Designing a minibinder against a lipoprotein

The binder covered a patch of the target, a lipoprotein, where a helix lay beside a set of strands and their loops. This surface mixed aromatic and aliphatic side chains with charged ones.

Target sequence: MRPTRERLAAAGAVVLLALPGCGAGGDADGVPETATGSLEHLAGEVDCKPDIQTDAAELRQAICTNGDGRFVIATFATDRGQREWLNEAKDYGGSYLVGRKWVAVGEPKVVTALRGRLGGTVETGASHHSGSSGGGESEDAHSGHPMS

Starting minibinder, 94 residues: SKEELKKELEFLKILFNTHVPLLKSEKEREEMKELFDKVEERAKKPDFDEEKLIEYVEKKVNEIQKKYNGDPKLYGMLNTIYSRLVKTVVRLKQ

In silico complex, binder last:
Amino acid sequence: MRPTRERLAAAGAVVLLALPGCGAGGDADGVPETATGSLEHLAGEVDCKPDIQTDAAELRQAICTNGDGRFVIATFATDRGQREWLNEAKDYGGSYLVGRKWVAVGEPKVVTALRGRLGGTVETGASHHSGSSGGGESEDAHSGHPMS
Amino acid sequence: SKEELKKELEFLKILFNTHVPLLKSEKEREEMKELFDKVEERAKKPDFDEEKLIEYVEKKVNEIQKKYNGDPKLYGMLNTIYSRLVKTVVRLKQ
Repeated sequence: MRPTRERLAAAGAVVLLALPGCGAGGDADGVPETATGSLEHLAGEVDCKPDIQTDAAELRQAICTNGDGRFVIATFATDRGQREWLNEAKDYGGSYLVGRKWVAVGEPKVVTALRGRLGGTVETGASHHSGSSGGGESEDAHSGHPMS
Repeated sequence: SKEELKKELEFLKILFNTHVPLLKSEKEREEMKELFDKVEERAKKPDFDEEKLIEYVEKKVNEIQKKYNGDPKLYGMLNTIYSRLVKTVVRLKQ
């Protein structure tokens, strides 16, 4: 007599252990772990045949179109190169999905959809942060005192 | 210095190639690509004339903005290109 009704769900090793009957639902965050890989790999993950526009040692980038829309994927040789590029690009505005040594750029709706497949963090470029209008808000976030 | 201009143009090209593809109209995308290609071509000539380059860019920025009904993304992109080029060219004259 083996009342082992849960065993056959092999993927259930993860899901089934919760076995309180909440199969789909509350704790799926819908955002995968941040993807890594080449420009071609990342493009393949989002059903894009990349149209490579830049192919240099420090930076590669391609135009992509898929069911969600049009976007650009860029990959970087270093974290510093990625951050420098991103800081400059954001001065113009736009929506960015930031991953590990890669960035996807597109309309906000497209970026949101891509995050659902690639993970990463959404960053929004400046809308009016150029000096004169950006200086006023009290971003007094210096109260943080997390235990180191 | 001339090396600083080269670096600025490479950076602007990278930004240009990232944001230009996101413009809605293929005509907009083509005009912007042509604009930057011309800037690059002129900046590489031995007889580079920074005043004529700036005049050219200013003229093209105004023409493109009028032609495409003031698209905010296009406007911001054109302003960024113009401002960075003017700043860099002014430094070269110093």

All structures and binding outcomes here were predicted by computation, and none was measured.

At the start, binder helix 1 lay across target helix residues W85, E88, A89 and Y92 and reached the strands around Q61, R70 and V105. Binder helix 4 added packing against target Y92 and salt bridges to E88 and E107. A script chose the replacements, and each mutant was built from and compared with the working design, the best one so far.

The first mutant combined L15G and F16V in helix 1. Binder L15 had rested on target E88 and A89, while F16 had no lasting contact. Computed binding went up sharply, and this became the working design. G15 only grazed target A89 and Y92, and V16 brushed Y92, but the binder settled into a new position. Its L12 gained a backbone hydrogen bond to target Y92, its I14 reached E88, and its R84 formed a salt bridge with D91. Removing bulk may have let the helices fit together better, though neither replacement was tested alone.

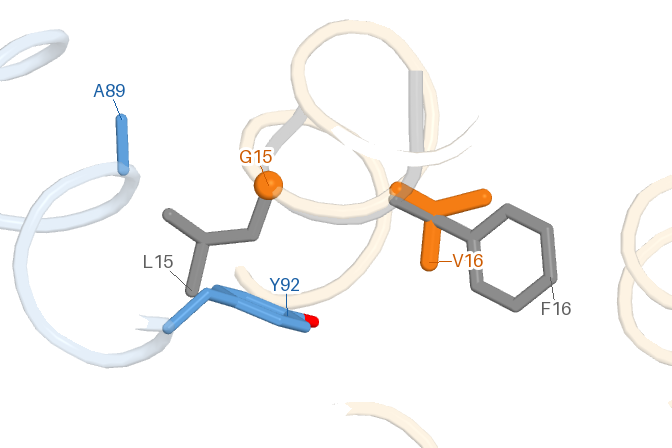
L15G and F16V near target A89 and Y92, with the old binder overlaid on the new pose, old side chains gray, new ones orange and target residues blue. Here and below, any dashes link polar atoms that lie close in one sampled model; a bond that most other predictions lack is treated as absent in the text.

N79F changed a helix 4 asparagine that made no steady contact with the target. The mutant ranked about level with the working design and was set aside. The pose moved, but the phenylalanine found no lasting partner either.

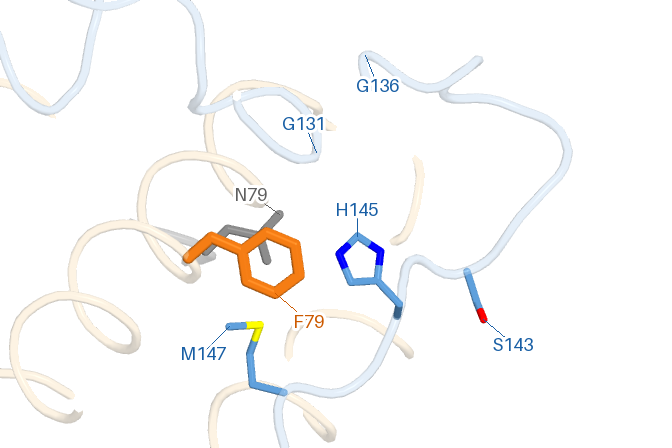
N79F, with target G131, G136, S143, H145 and M147.

I14Q in helix 1 came with N62A in helix 3. Binder I14 had lain against target W85 and E88, whereas N62 was outside the interface. The pair ranked lower. Q14 retained W85 but lost E88, and in the shifted pose binder N17 lost its backbone hydrogen bond to target Q61. A polar amide may pack less well here than isoleucine, although an effect of N62A could not be excluded.

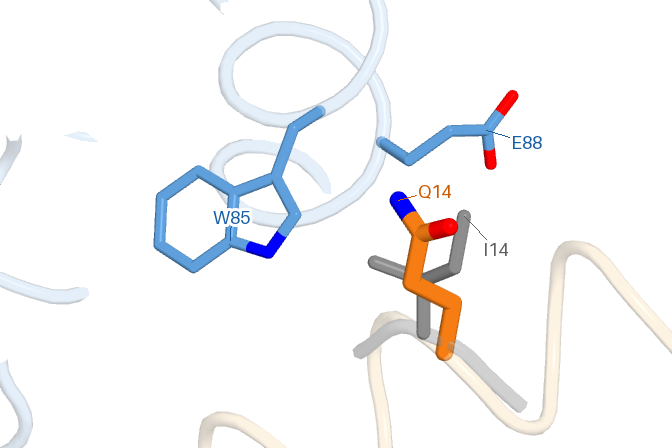
I14Q beside target W85 and E88, with the old binder overlaid on the new pose.

L12R put a positive charge in helix 1, where leucine had made the backbone hydrogen bond to target Y92. Computed binding fell steeply. The arginine lay against target E88 and formed a salt bridge with it, while the binder moved and the bond to Y92 disappeared. The new charge pair probably drew the helix away from a better position, so gaining a salt bridge need not improve a design.

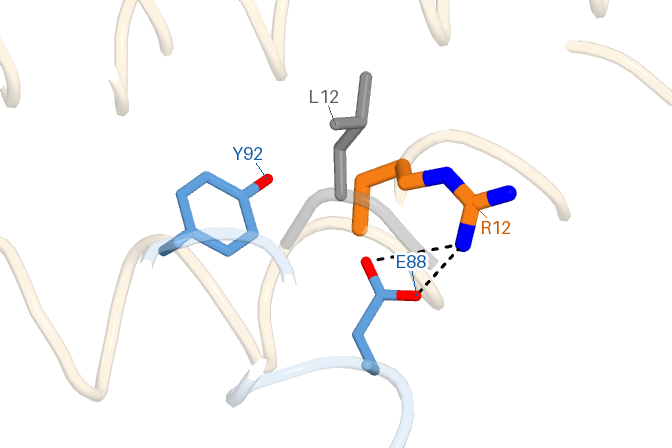
L12R, with target E88 and Y92.

F11H and G15I were made together in helix 1. Binder F11 had leaned on target E88, and G15 had lightly touched A89 and Y92. This mutant ranked lower. H11 hydrogen-bonded to E88, and I15 pressed against W85, E88, A89 and Y92. Binder T18 and H19 also gained packing, but L12 lost its bond to target Y92, and I14 came away from W85 and E88. Isoleucine may have acted as a wedge, as the original leucine perhaps had, though its effect could not be separated from that of F11H.

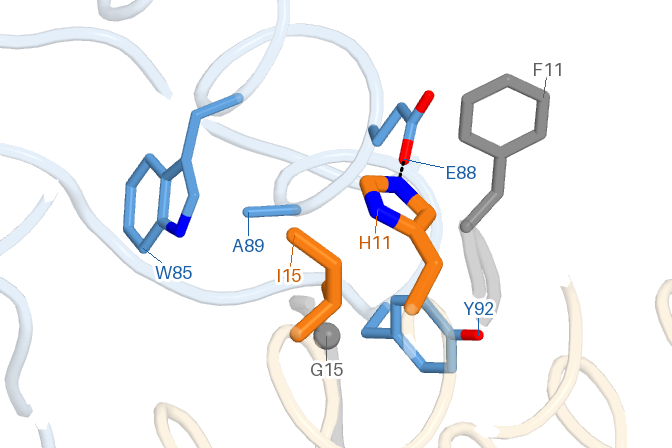
G15I and F11H among target W85, E88, A89 and Y92.

R29Y in helix 2 and K73Y in helix 4 each exchanged a positive side chain for tyrosine. Binder R29 had sat near the like charge of target R70, while K73, initially paired with target E107, had no steady contact in this working design. The result ranked far lower. Y29 merely brushed target Q53, and Y73 brushed Y92. Binder T80 gained packing and a hydrogen bond at target D91, but L12 lost its bond to Y92 and I14 left E88. Any relief of charge repulsion was apparently outweighed by the disturbance of helix 1.

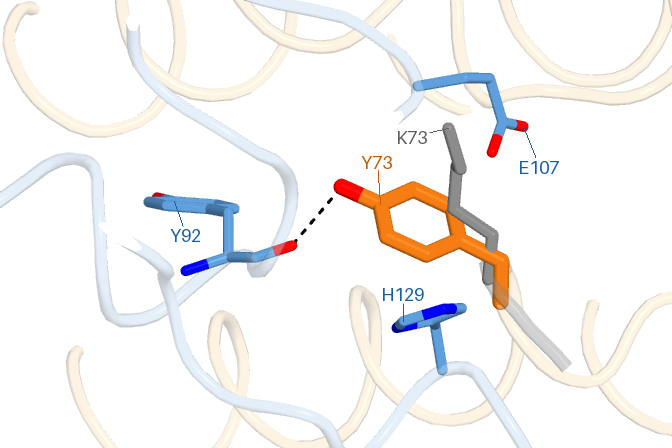
K73Y, with target Y92, E107 and H129.

F36W enlarged an aromatic residue in helix 2 that had no regular contact with the target. Computed binding went up, and the replacement joined L15G and F16V in the working design. The tryptophan also stayed off the target, so its contacts did not explain the gain. The pose changed, possibly because the larger ring adjusted the packing of the binder's own helices.

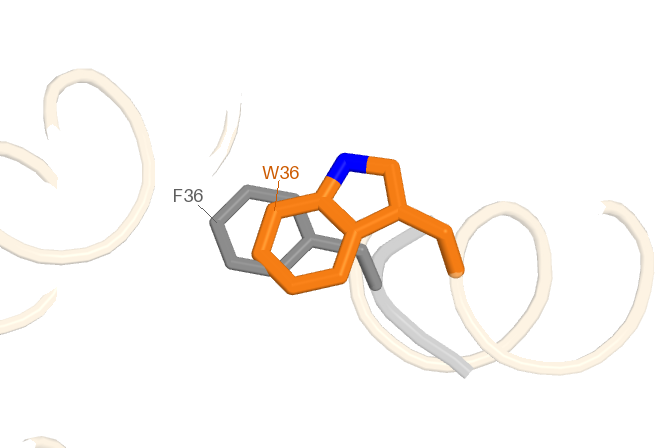
F36W, with no target residue near enough to be drawn.

L22Y altered a helix 1 leucine that had nestled among target R70, F71, V72, V105 and G106. The mutant ranked lower than the new working design. Tyrosine kept R70, V105 and G106 but lost F71 and V72. Binder H19 and P21 gained some packing, while T18 lost its hydrogen bond to target Q61. The long, flat ring with its polar tip probably fitted this largely nonpolar site less well than leucine.

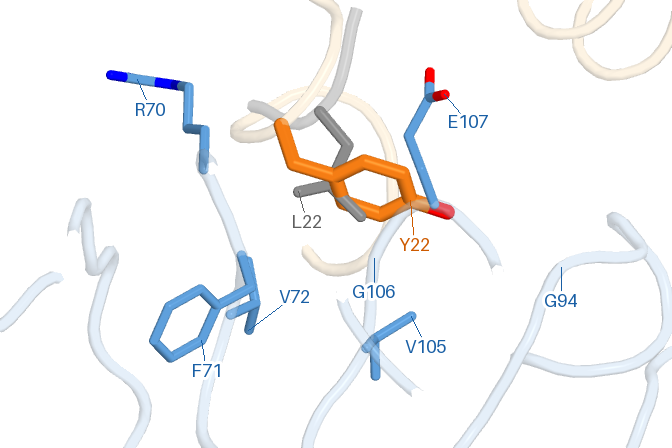
L22Y among target residues including R70, F71, V72, V105 and G106.

N62K introduced a charge in helix 3, at a position with no stable target partner. Computed binding was essentially unchanged, and the replacement was not kept. Lysine made no steady contact either. This tolerance suggested, without proving it, that I14Q had caused the earlier decline with N62A.

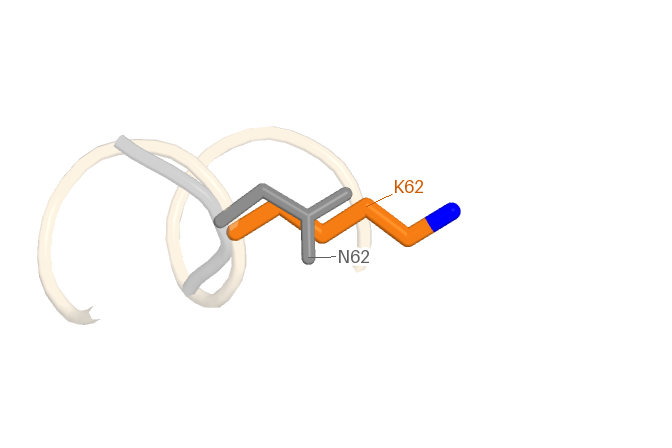
N62K, with no target residue close enough to show.

L22V shortened the binder leucine that spanned target R70, F71, V72, V105 and G106. It ranked far lower. Valine held only F71, and the binder shifted. As with tyrosine, binder H19 and P21 picked up packing while T18 lost its bond to target Q61. Since both a larger and a smaller side chain fared worse, the site seemed to favor the reach and shape of leucine.

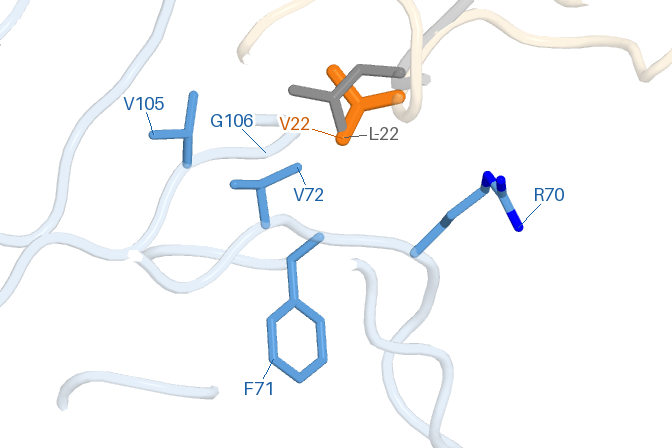
L22V, with target R70, F71, V72, V105 and G106.

Q65M in helix 3 was paired with T80A in helix 4. Binder Q65 had not engaged the target, but T80 had rested against D91 and Y92. A large drop in computed binding followed. M65 remained out of contact, while A80 kept Y92 and lost D91 as the pose changed. Threonine may have helped brace helix 4 against the target helix, though the methionine could also have contributed by altering the binder itself.

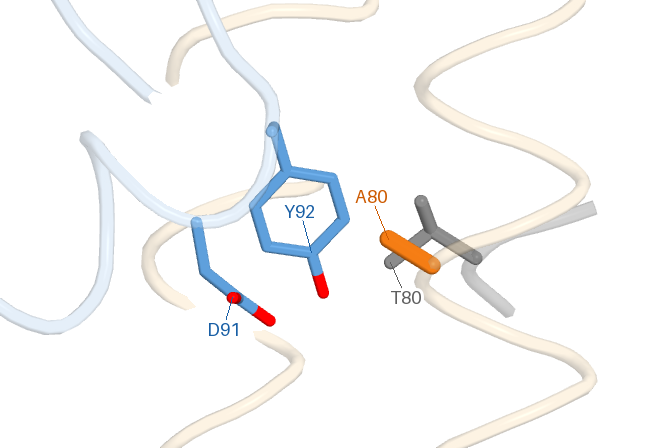
T80A beside target D91 and Y92.

L12M exchanged the binder leucine whose backbone hydrogen bond reached target Y92. The ranking hardly moved, and leucine stayed. Methionine preserved that bond, although binder I81 lost its contact with Y92. Set beside L12R, this suggested that an uncharged side chain of similar size was enough to keep the backbone in place.

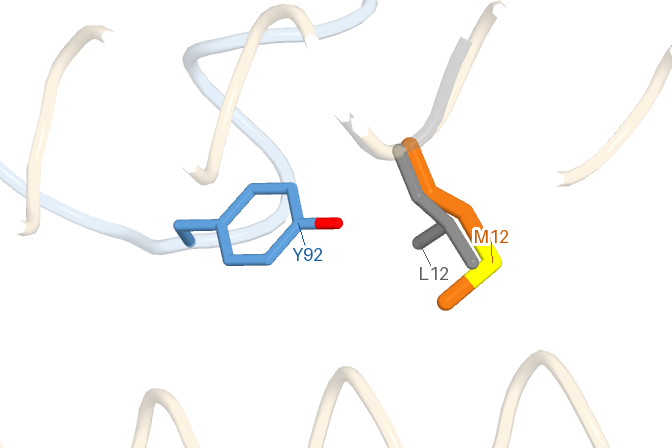
L12M next to target Y92.

F11Y added a hydroxyl to the helix 1 ring that had lain against target E88 and H145. Computed binding held about steady, so the working design was unchanged. In a shifted pose, tyrosine kept E88 and let go of H145, which implied that this loop contact mattered little.

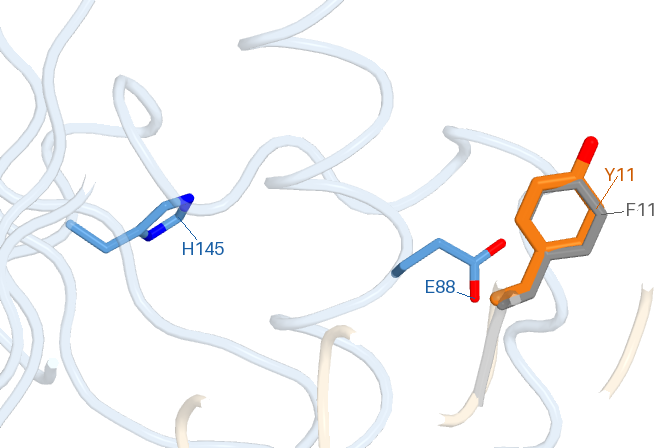
F11Y, with target E88 and H145.

F11P and H19I both fell in helix 1. Binder F11 had touched target E88 and H145. H19 had lain against target Y92 and hydrogen-bonded to Y96 and the backbone of A89 and G93. The mutant ranked far lower. P11 kept only E88 and I19 only Y92, while binder P21 gained target V72 as the pose shifted. An isoleucine side chain cannot make the hydrogen bonds of histidine, and proline tends to disrupt helices, so either replacement could have caused the fall.

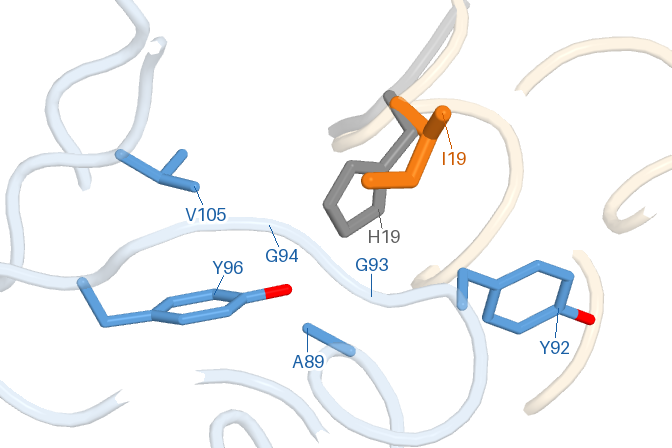
H19I among target A89, Y92, G93, G94, Y96 and V105.

K87R kept the positive charge of a helix 4 residue that lacked a steady target contact. It ranked much the same and was not carried forward. The pose moved, but arginine only grazed target G135, probably too lightly to matter.

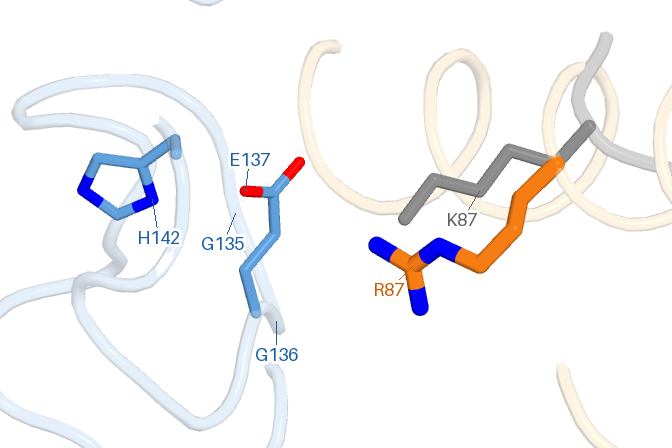
K87R, with target G135, G136, E137 and H142.

The best design overall carried L15G, F16V and F36W. It ranked far higher than the start, and its interface was predicted with confidence.

Final sequence: SKEELKKELEFLKIGVNTHVPLLKSEKEREEMKELWDKVEERAKKPDFDEEKLIEYVEKKVNEIQKKYNGDPKLYGMLNTIYSRLVKTVVRLKQ

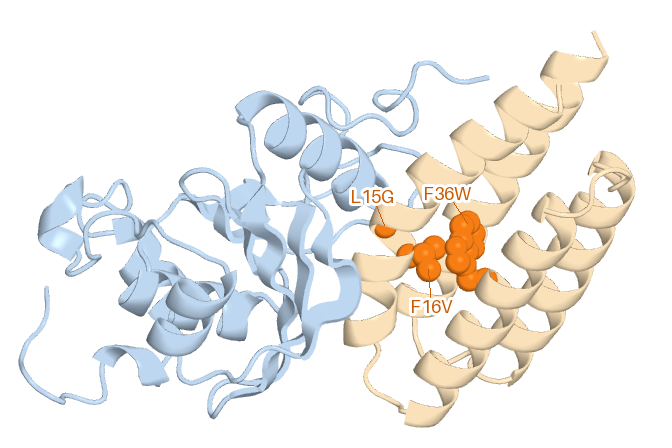
The whole final complex, with the target pale blue, the binder pale orange and the side chains that differ from the start as orange spheres.

Against this target, the predictions favored a binder whose helix 1 carried most of the interface. The clearest preference was for leucine at binder position 22, against target F71, V72 and V105. Position 12 accepted leucine or methionine, which kept the backbone bond to target Y92, and position 11 accepted phenylalanine or tyrosine against E88. Paired replacements pointed less firmly to glycine at 15 with valine at 16, a nonpolar isoleucine at 14 against target W85, and a hydrogen-bonding histidine at 19. Binder T18 supplied a hydrogen bond to target Q61.

In the favored arrangement, binder helix 4 gave support, with M77, T80 and I81 against target Y92, K73 paired with E107, and R84 paired with E88 and D91, though none of these was varied alone. Away from the interface, tryptophan was preferred at binder position 36. The predictions argued against arginine at 12 and tyrosine or valine at 22, and more tentatively against bulk at 15, proline at 11, alanine at 80 and tyrosines at 29 and 73. New contacts did not raise computed binding when they came at the cost of the hydrogen bonds along helix 1.